Scientist: A tryptophan on one strand of the target offers a binder both its aromatic ring and its backbone. The target is an acyl-CoA thioesterase from Gemmatimonadales, possibly just one domain of it, and the binder is a nanobody.

The target sequence is: MSSDLGRSRDNAFRIHLTVAASDLDEMRHVNNVVYVQWVLQAAVAHWETVAPAATRAELAWAARRHEIDYLLPAFLGDEIMVVTWIGGAEGLTFERFAEVRFADGRVAAKSRTLWVPIDPRTGRPKRVSAEVRGLFSV

The starting nanobody is: EVQLQESGGGLVQAGGSLRLSCAASGSISGILLTGWYRQAPGKQREVVAVILDNGDTHYVDSVKGRFTISRDNAKNTVYLQMNSLKPEDTAVYYCNVLFAGGDKSQEWGKGTLVTVSS

Modelled complex:
Amino acid sequence: MSSDLGRSRDNAFRIHLTVAASDLDEMRHVNNVVYVQWVLQAAVAHWETVAPAATRAELAWAARRHEIDYLLPAFLGDEIMVVTWIGGAEGLTFERFAEVRFADGRVAAKSRTLWVPIDPRTGRPKRVSAEVRGLFSV
Amino acid sequence: EVQLQESGGGLVQAGGSLRLSCAASGSISGILLTGWYRQAPGKQREVVAVILDNGDTHYVDSVKGRFTISRDNAKNTVYLQMNSLKPEDTAVYYCNVLFAGGDKSQEWGKGTLVTVSS
Repeated sequence: MSSDLGRSRDNAFRIHLTVAASDLDEMRHVNNVVYVQWVLQAAVAHWETVAPAATRAELAWAARRHEIDYLLPAFLGDEIMVVTWIGGAEGLTFERFAEVRFADGRVAAKSRTLWVPIDPRTGRPKRVSAEVRGLFSV
Repeated sequence: EVQLQESGGGLVQAGGSLRLSCAASGSISGILLTGWYRQAPGKQREVVAVILDNGDTHYVDSVKGRFTISRDNAKNTVYLQMNSLKPEDTAVYYCNVLFAGGDKSQEWGKGTLVTVSS
């Protein structure tokens, strides 16, 4: 587990991708739906990277709120880095930020998501251990 | 393990309507997003519409105003209502779920064929 990874914008978890033809709308821009998918995929990848398999078997996550701003278009072949970090946790909620960035650092989209840990057997919210909170440096 | 079953495809005349269903079963906790994708012969699979766990929906431009994605939580089923169908909508339609729970982050259905005749 990377120390401090995912705690701040400067130490965010990241995934890399290249815009494919299947990501484009009829205007040859990346479809807004694809930005949403990328942001959620980065969050899931962060969880899968930091959480052991046994922990993942005992927890699921629900997105209570998802906000996204679409700032710049992206095009076929663009190199994209989706970065994500936890801004904090209060009660049962974890506030997650993400940015969809070009290679040169410009931001194509940014998002804020409120995540709630869920007991996968009951579907109800549950508290997480200090160990789980430590996986996100919070 | 999550399993997905699509249904509702078929042959329809241009201007007609179909409703696709994606029924989810198994370990369905933690579904973040359910999406409909389509793949025409010789083409890449493309997203059509998605519905997030919180109910927010998003559509590609080519289907806005014609297609509606919706969810029935009691049946664990996501629908794609397709109206004003065009020959270019002909494709195999797949559902996909993204989730954070268990061993997988994604699961695909097997697909259902939609053919729109002119």

How do they meet?

Colleague: Every structure and outcome here comes from computation, not measurement. Residues are numbered sequentially along each chain, not by an antibody scheme. That tryptophan is target W61, and binder A100 in CDR3 rests against it and shares a backbone hydrogen bond with it. Binder L32 touches target W115, while binder L33 and L98 meet L40 on a target helix. The framework joins in, with binder Y37 hydrogen bonding to target Q37 and binder V47 against target V33. This design is our first template, the running best against which each mutant is compared.

Scientist: What does G101L in CDR3 do?

Colleague: It underperforms the template in silico by a wide margin. The glycine only grazes target R56, L59 and A60, and with leucine the nanobody has no reliably predicted placement. The loop may need glycine's flexibility or small size between binder A100 and G102, which both hydrogen bond to the target backbone.

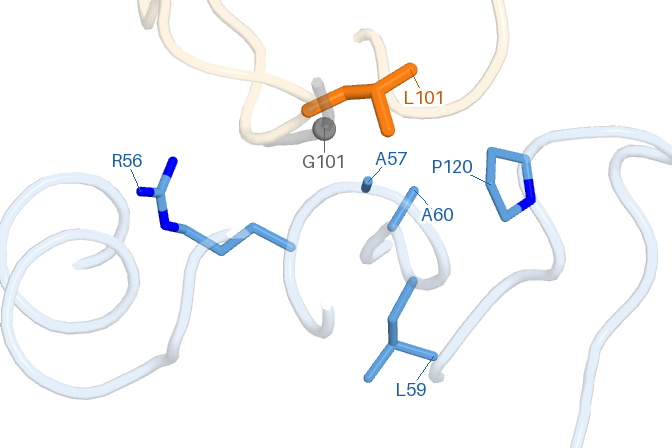
G101L is shown near target R56, L59 and A60, with the old residue gray, the new side chain orange and the target's residues blue. The close-ups each come from a single predicted structure, whose polar contacts are dashed; the description keeps to bonds found in a majority of the models.

Scientist: And L32I, in CDR1?

Colleague: This mutant strongly outperforms in silico and becomes the template. Both side chains lie against target W115, while binder L52 trades target V36 for L40. Isoleucine branches closer to the backbone and may suit this hydrophobic surface better, though the contacts hardly explain so large a gain.

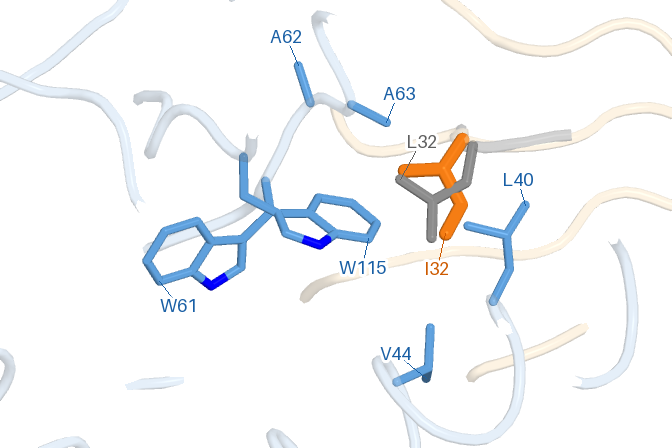
L32I is shown with target L40, W61 and W115.

Scientist: With I32 in place, what about H58Y/D103Y, in CDR2 and CDR3?

Colleague: The pair underperforms in silico, so neither is kept. Tyrosine at binder position 58 meets target V33 and V36, just as histidine does. At binder position 103, aspartate skims target R56, and tyrosine skims A53 as well. The larger rings add little contact, but that doesn't explain the loss or show which mutation causes it.

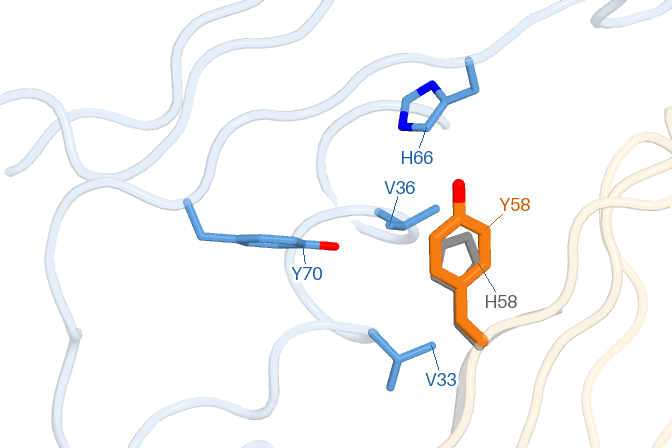
H58Y is shown beside target V33, V36, H66 and Y70.

Scientist: How does N54L in CDR2 fare?

Colleague: In silico, it underperforms badly. The asparagine leans on target R64 and hydrogen bonds to its backbone. Leucine spreads across target A63, R64 and R65, but its side chain cannot make that bond, and binder L52 loses target L40. Broader nonpolar contact seems a poor exchange for a polar group beside this strand.

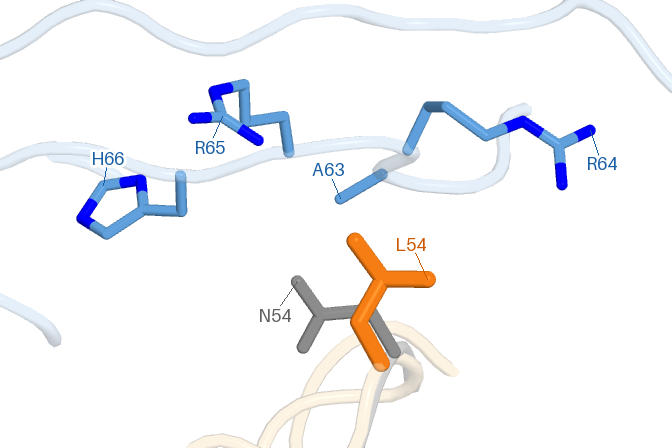
N54L is shown along target A63, R64, R65 and H66.

Scientist: What happens with L98Y in CDR3?

Colleague: It heavily underperforms the template in silico. Leucine nestles against target L40, Q41 and V44 on the helix, whereas tyrosine keeps only Q41. Binder I32 picks up target L40 as binder L52 lets it go. The long, flat ring with its polar tip probably fits this patch less well than a branched aliphatic side chain.

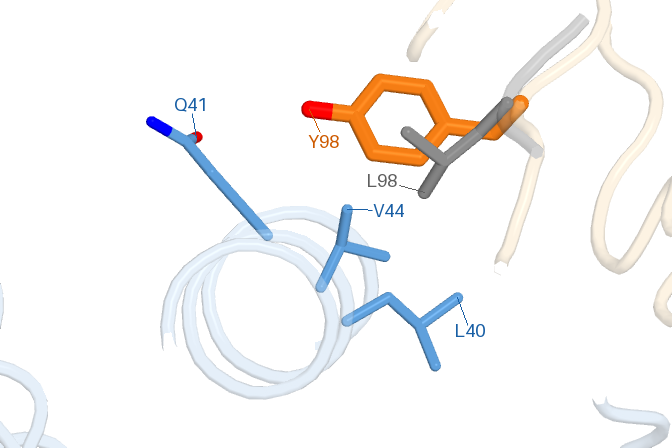
L98Y is shown against target L40, Q41 and V44.

Scientist: And N54D in CDR2?

Colleague: That mutant underperforms severely in silico. Aspartate loses the asparagine's bond to target R64 and finds no stable partner. The nanobody shifts, losing the hydrogen bonds from binder S29 to target P120 and from binder A100 to target W61, and binder V60 leaves target N31. Like leucine, aspartate lacks a side-chain hydrogen-bond donor, which may account for both results on this template. Its negative charge could also be unwelcome near backbone carbonyls.

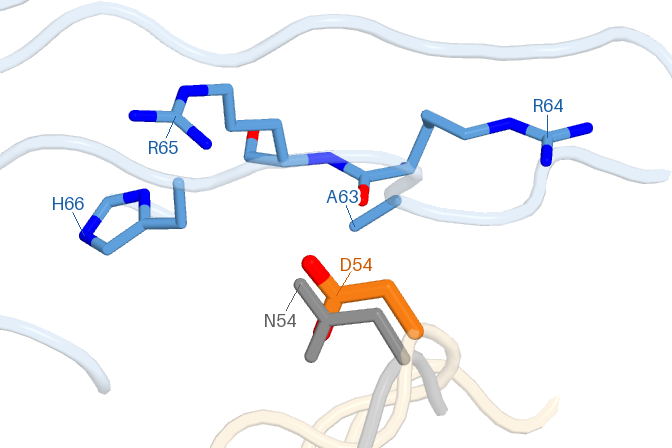
N54D is shown with the target strand from A63 to H66.

Scientist: What does S105R in CDR3 give?

Colleague: A mutant that greatly underperforms in silico. Serine sits at the fringe of the interface, just brushing target V44 and E48. Arginine could in principle pair with that glutamate, yet no trustworthy arrangement of the complex emerges. Its bulk may be the trouble, but such faint contacts leave the cause open.

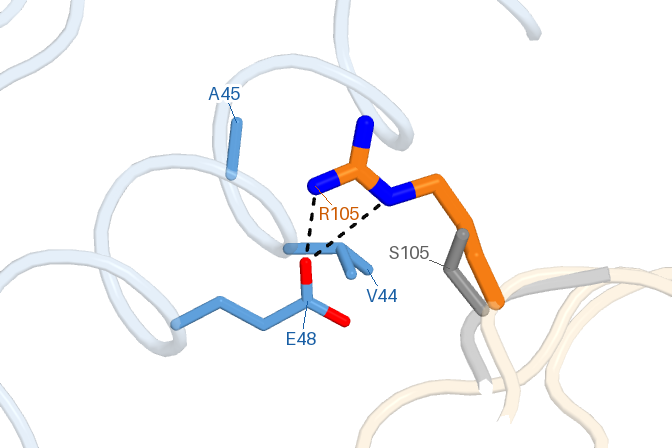
S105R is shown near target V44, A45 and E48.

Scientist: How about L33F/L52K, across CDR1 and CDR2?

Colleague: Together they underperform in silico by a long way. In the template, binder L33 lies against target Q37 and L40, and binder L52 against target L40 and H66. The mutant cannot be placed with confidence. Phenylalanine may crowd the helix, or lysine may bring charge onto a largely nonpolar patch, but the two effects can't be separated.

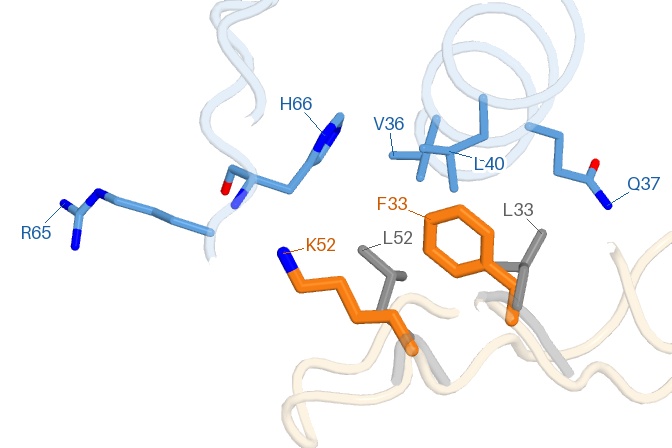
L33F/L52K is overlaid on the template's pose, near target Q37, L40 and H66.

Scientist: What about A100F in CDR3?

Colleague: It outperforms in silico and joins I32 in the template. Alanine reaches only target W61. Phenylalanine keeps that contact and the backbone bond, and extends to target A43, V44, W47 and W115, so it probably fills a tryptophan-lined hydrophobic pocket. Binder I32 also gains target L40, and binder G102 adds a backbone bond to target L59. The gain comes even though binder L52 loses target L40 and binder N54 loses its hold on target R64, so that hydrogen bond appears dispensable in this setting.

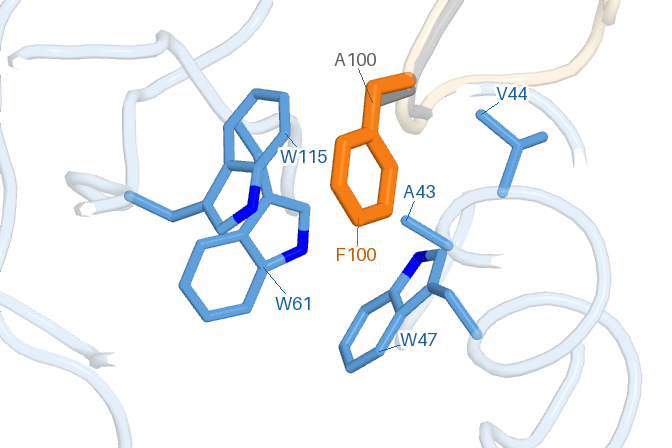
A100F is shown among target A43, V44, W47, W61 and W115.

Scientist: On that template, what does G102P in CDR3 do?

Colleague: It roughly ties in silico, and the template keeps its glycine. Glycine's backbone bonds to target R56 and L59 give way to proline's contacts with target A57 and P120, and binder L52 regains target L40. Proline has no backbone NH to donate, but the new packing may offset the lost bonds.

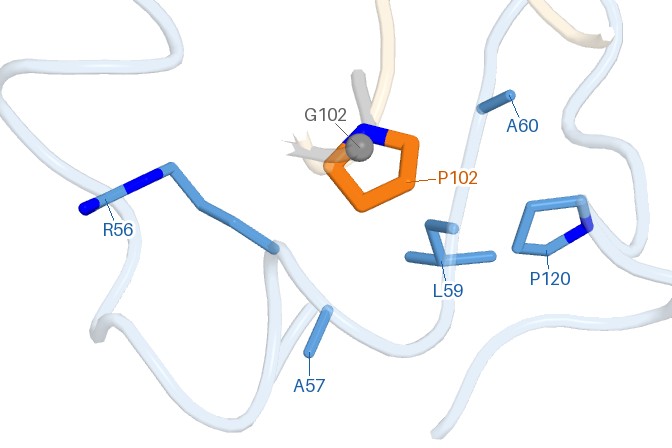
G102P is shown with target R56, A57, L59 and P120.

Scientist: And L52K/D103N, in CDR2 and CDR3?

Colleague: This pair underperforms sharply in silico. In the template, binder L52 rests on target H66 and binder D103 only just reaches target A57, while the mutant has no dependable predicted position. Both mutants containing L52K end this way, which casts suspicion on the lysine, although neither tests it alone.

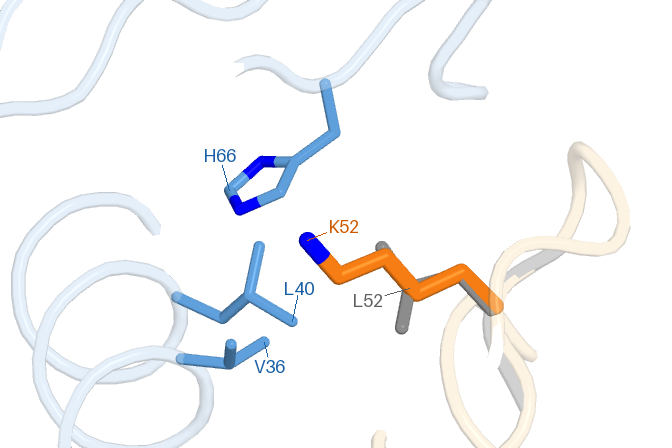
L52K is overlaid on the template's pose, beside target V36, L40 and H66.

Scientist: How does Y59L/F99L, in CDR2 and CDR3, compare?

Colleague: It outperforms the template in silico, and both mutations are carried forward. Before and after, binder position 59 makes only glancing contact with target V33, as does binder position 99 with target V44. Binder H58 gains contact with target V33. The smaller side chains might let their neighbours settle, but the contacts offer little explanation, and neither mutation can be credited alone.

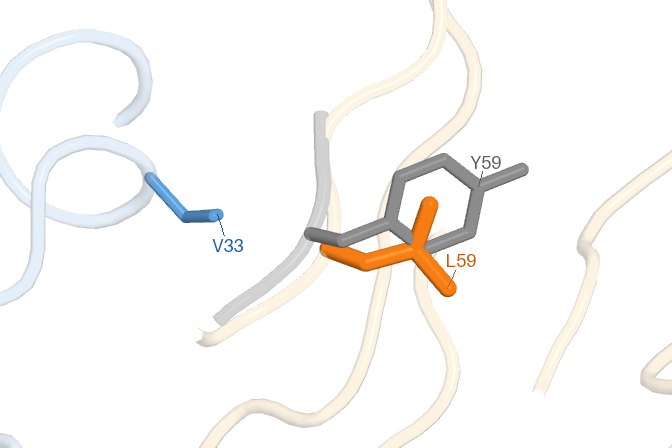
Y59L is shown near target V33.

Scientist: What comes of L52P/F100L, in those same loops?

Colleague: In silico, the combination underperforms. At binder position 52, proline keeps target H66 but gives up V36. At binder position 100, leucine keeps the backbone bond and most of the pocket, but misses target A43. Elsewhere, binder N54 recovers its bond to target R64, and binder L33 replaces binder V47 against target Q37. Either smaller side chain could be leaving hydrophobic surface uncovered, and proline may also strain the backbone.

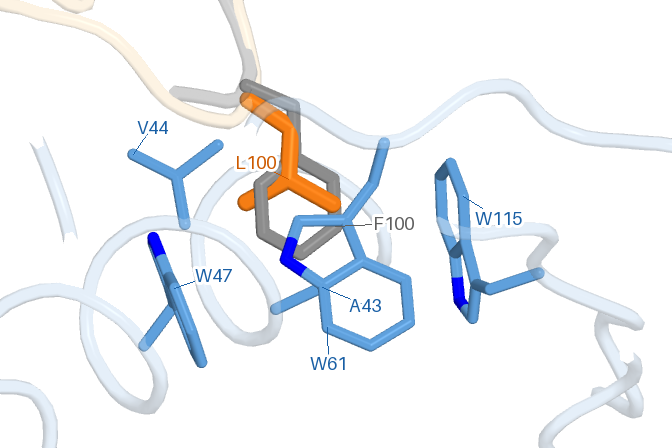
F100L is shown among target A43, V44, W47, W61 and W115.

Scientist: And F100A alone?

Colleague: Returning to alanine underperforms in silico, so phenylalanine stays. The backbone bond to target W61 survives, but the packing against target A43, V44, W47, W61 and W115 is gone. Binder V50 gains target Q37, binder N54 bonds to target R64, and binder L52 moves from target V36 to L40, evidently without making up the difference. This single reversal supports the inference that the ring helps by filling the pocket.

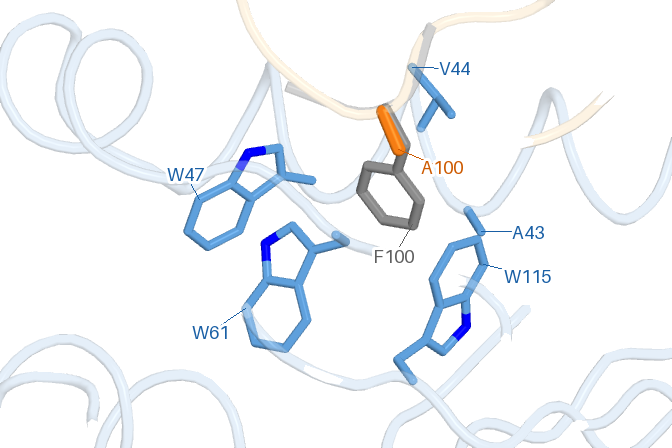
F100A is shown with target A43, V44, W47, W61 and W115.

Scientist: What about L98E in CDR3?

Colleague: It underperforms drastically in silico. Leucine covers target L40, Q41 and V44, whereas with glutamate no convincing complex is predicted. Burying a charge there is probably costly. Taken with L98Y, this suggests that the spot needs both nonpolar character and a compact shape.

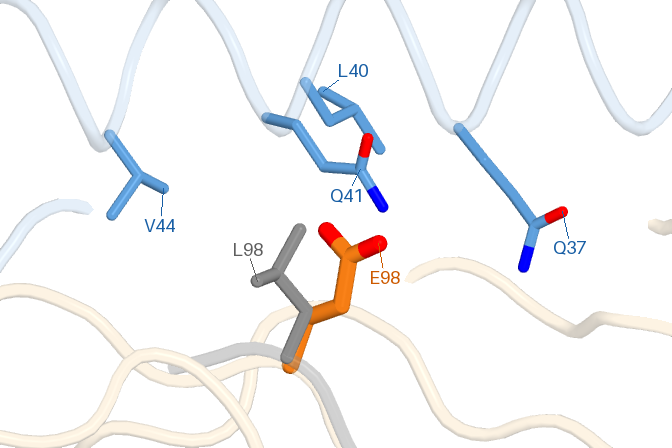
L98E is overlaid on the template's pose, near target Q37, L40, Q41 and V44.

Scientist: Which design comes out best overall?

Colleague: The one carrying L32I/Y59L/F99L/A100F. It far outperforms the starting nanobody in silico, and its interface is predicted with confidence.

Its sequence is: EVQLQESGGGLVQAGGSLRLSCAASGSISGIILTGWYRQAPGKQREVVAVILDNGDTHLVDSVKGRFTISRDNAKNTVYLQMNSLKPEDTAVYYCNVLLFGGDKSQEWGKGTLVTVSS

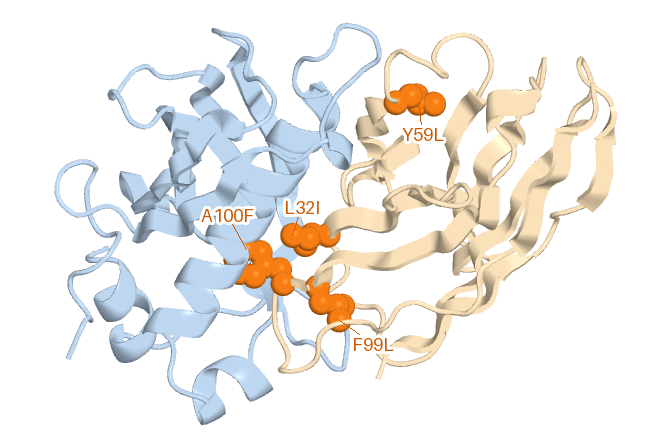
The whole final complex is shown with the target pale blue, the binder pale orange and the side chains of L32I/Y59L/F99L/A100F as orange spheres.

Scientist: So what does this target want from a binder?

Colleague: The predictions favor a closely fitted hydrophobic core edged by backbone hydrogen bonds. On the binder, that means phenylalanine at 100 for the pocket lined by target W47, W61 and W115, isoleucine at 32 against target L40 and W115, and leucine at 98 across target L40, Q41 and V44. They also favor keeping binder L33 and L52 and placing leucines at binder positions 59 and 99, though that evidence comes only from paired mutations.

Around the core, they favor preserving the backbone bond to target W61, along with glycine at binder position 101, asparagine at 54 and serine at 105, while 102 tolerates proline. They argue against tyrosine or glutamate at binder position 98, shrinking 100 to alanine, bulky replacements at 101 or 105, leucine or aspartate at 54 and, less certainly, lysine at 52.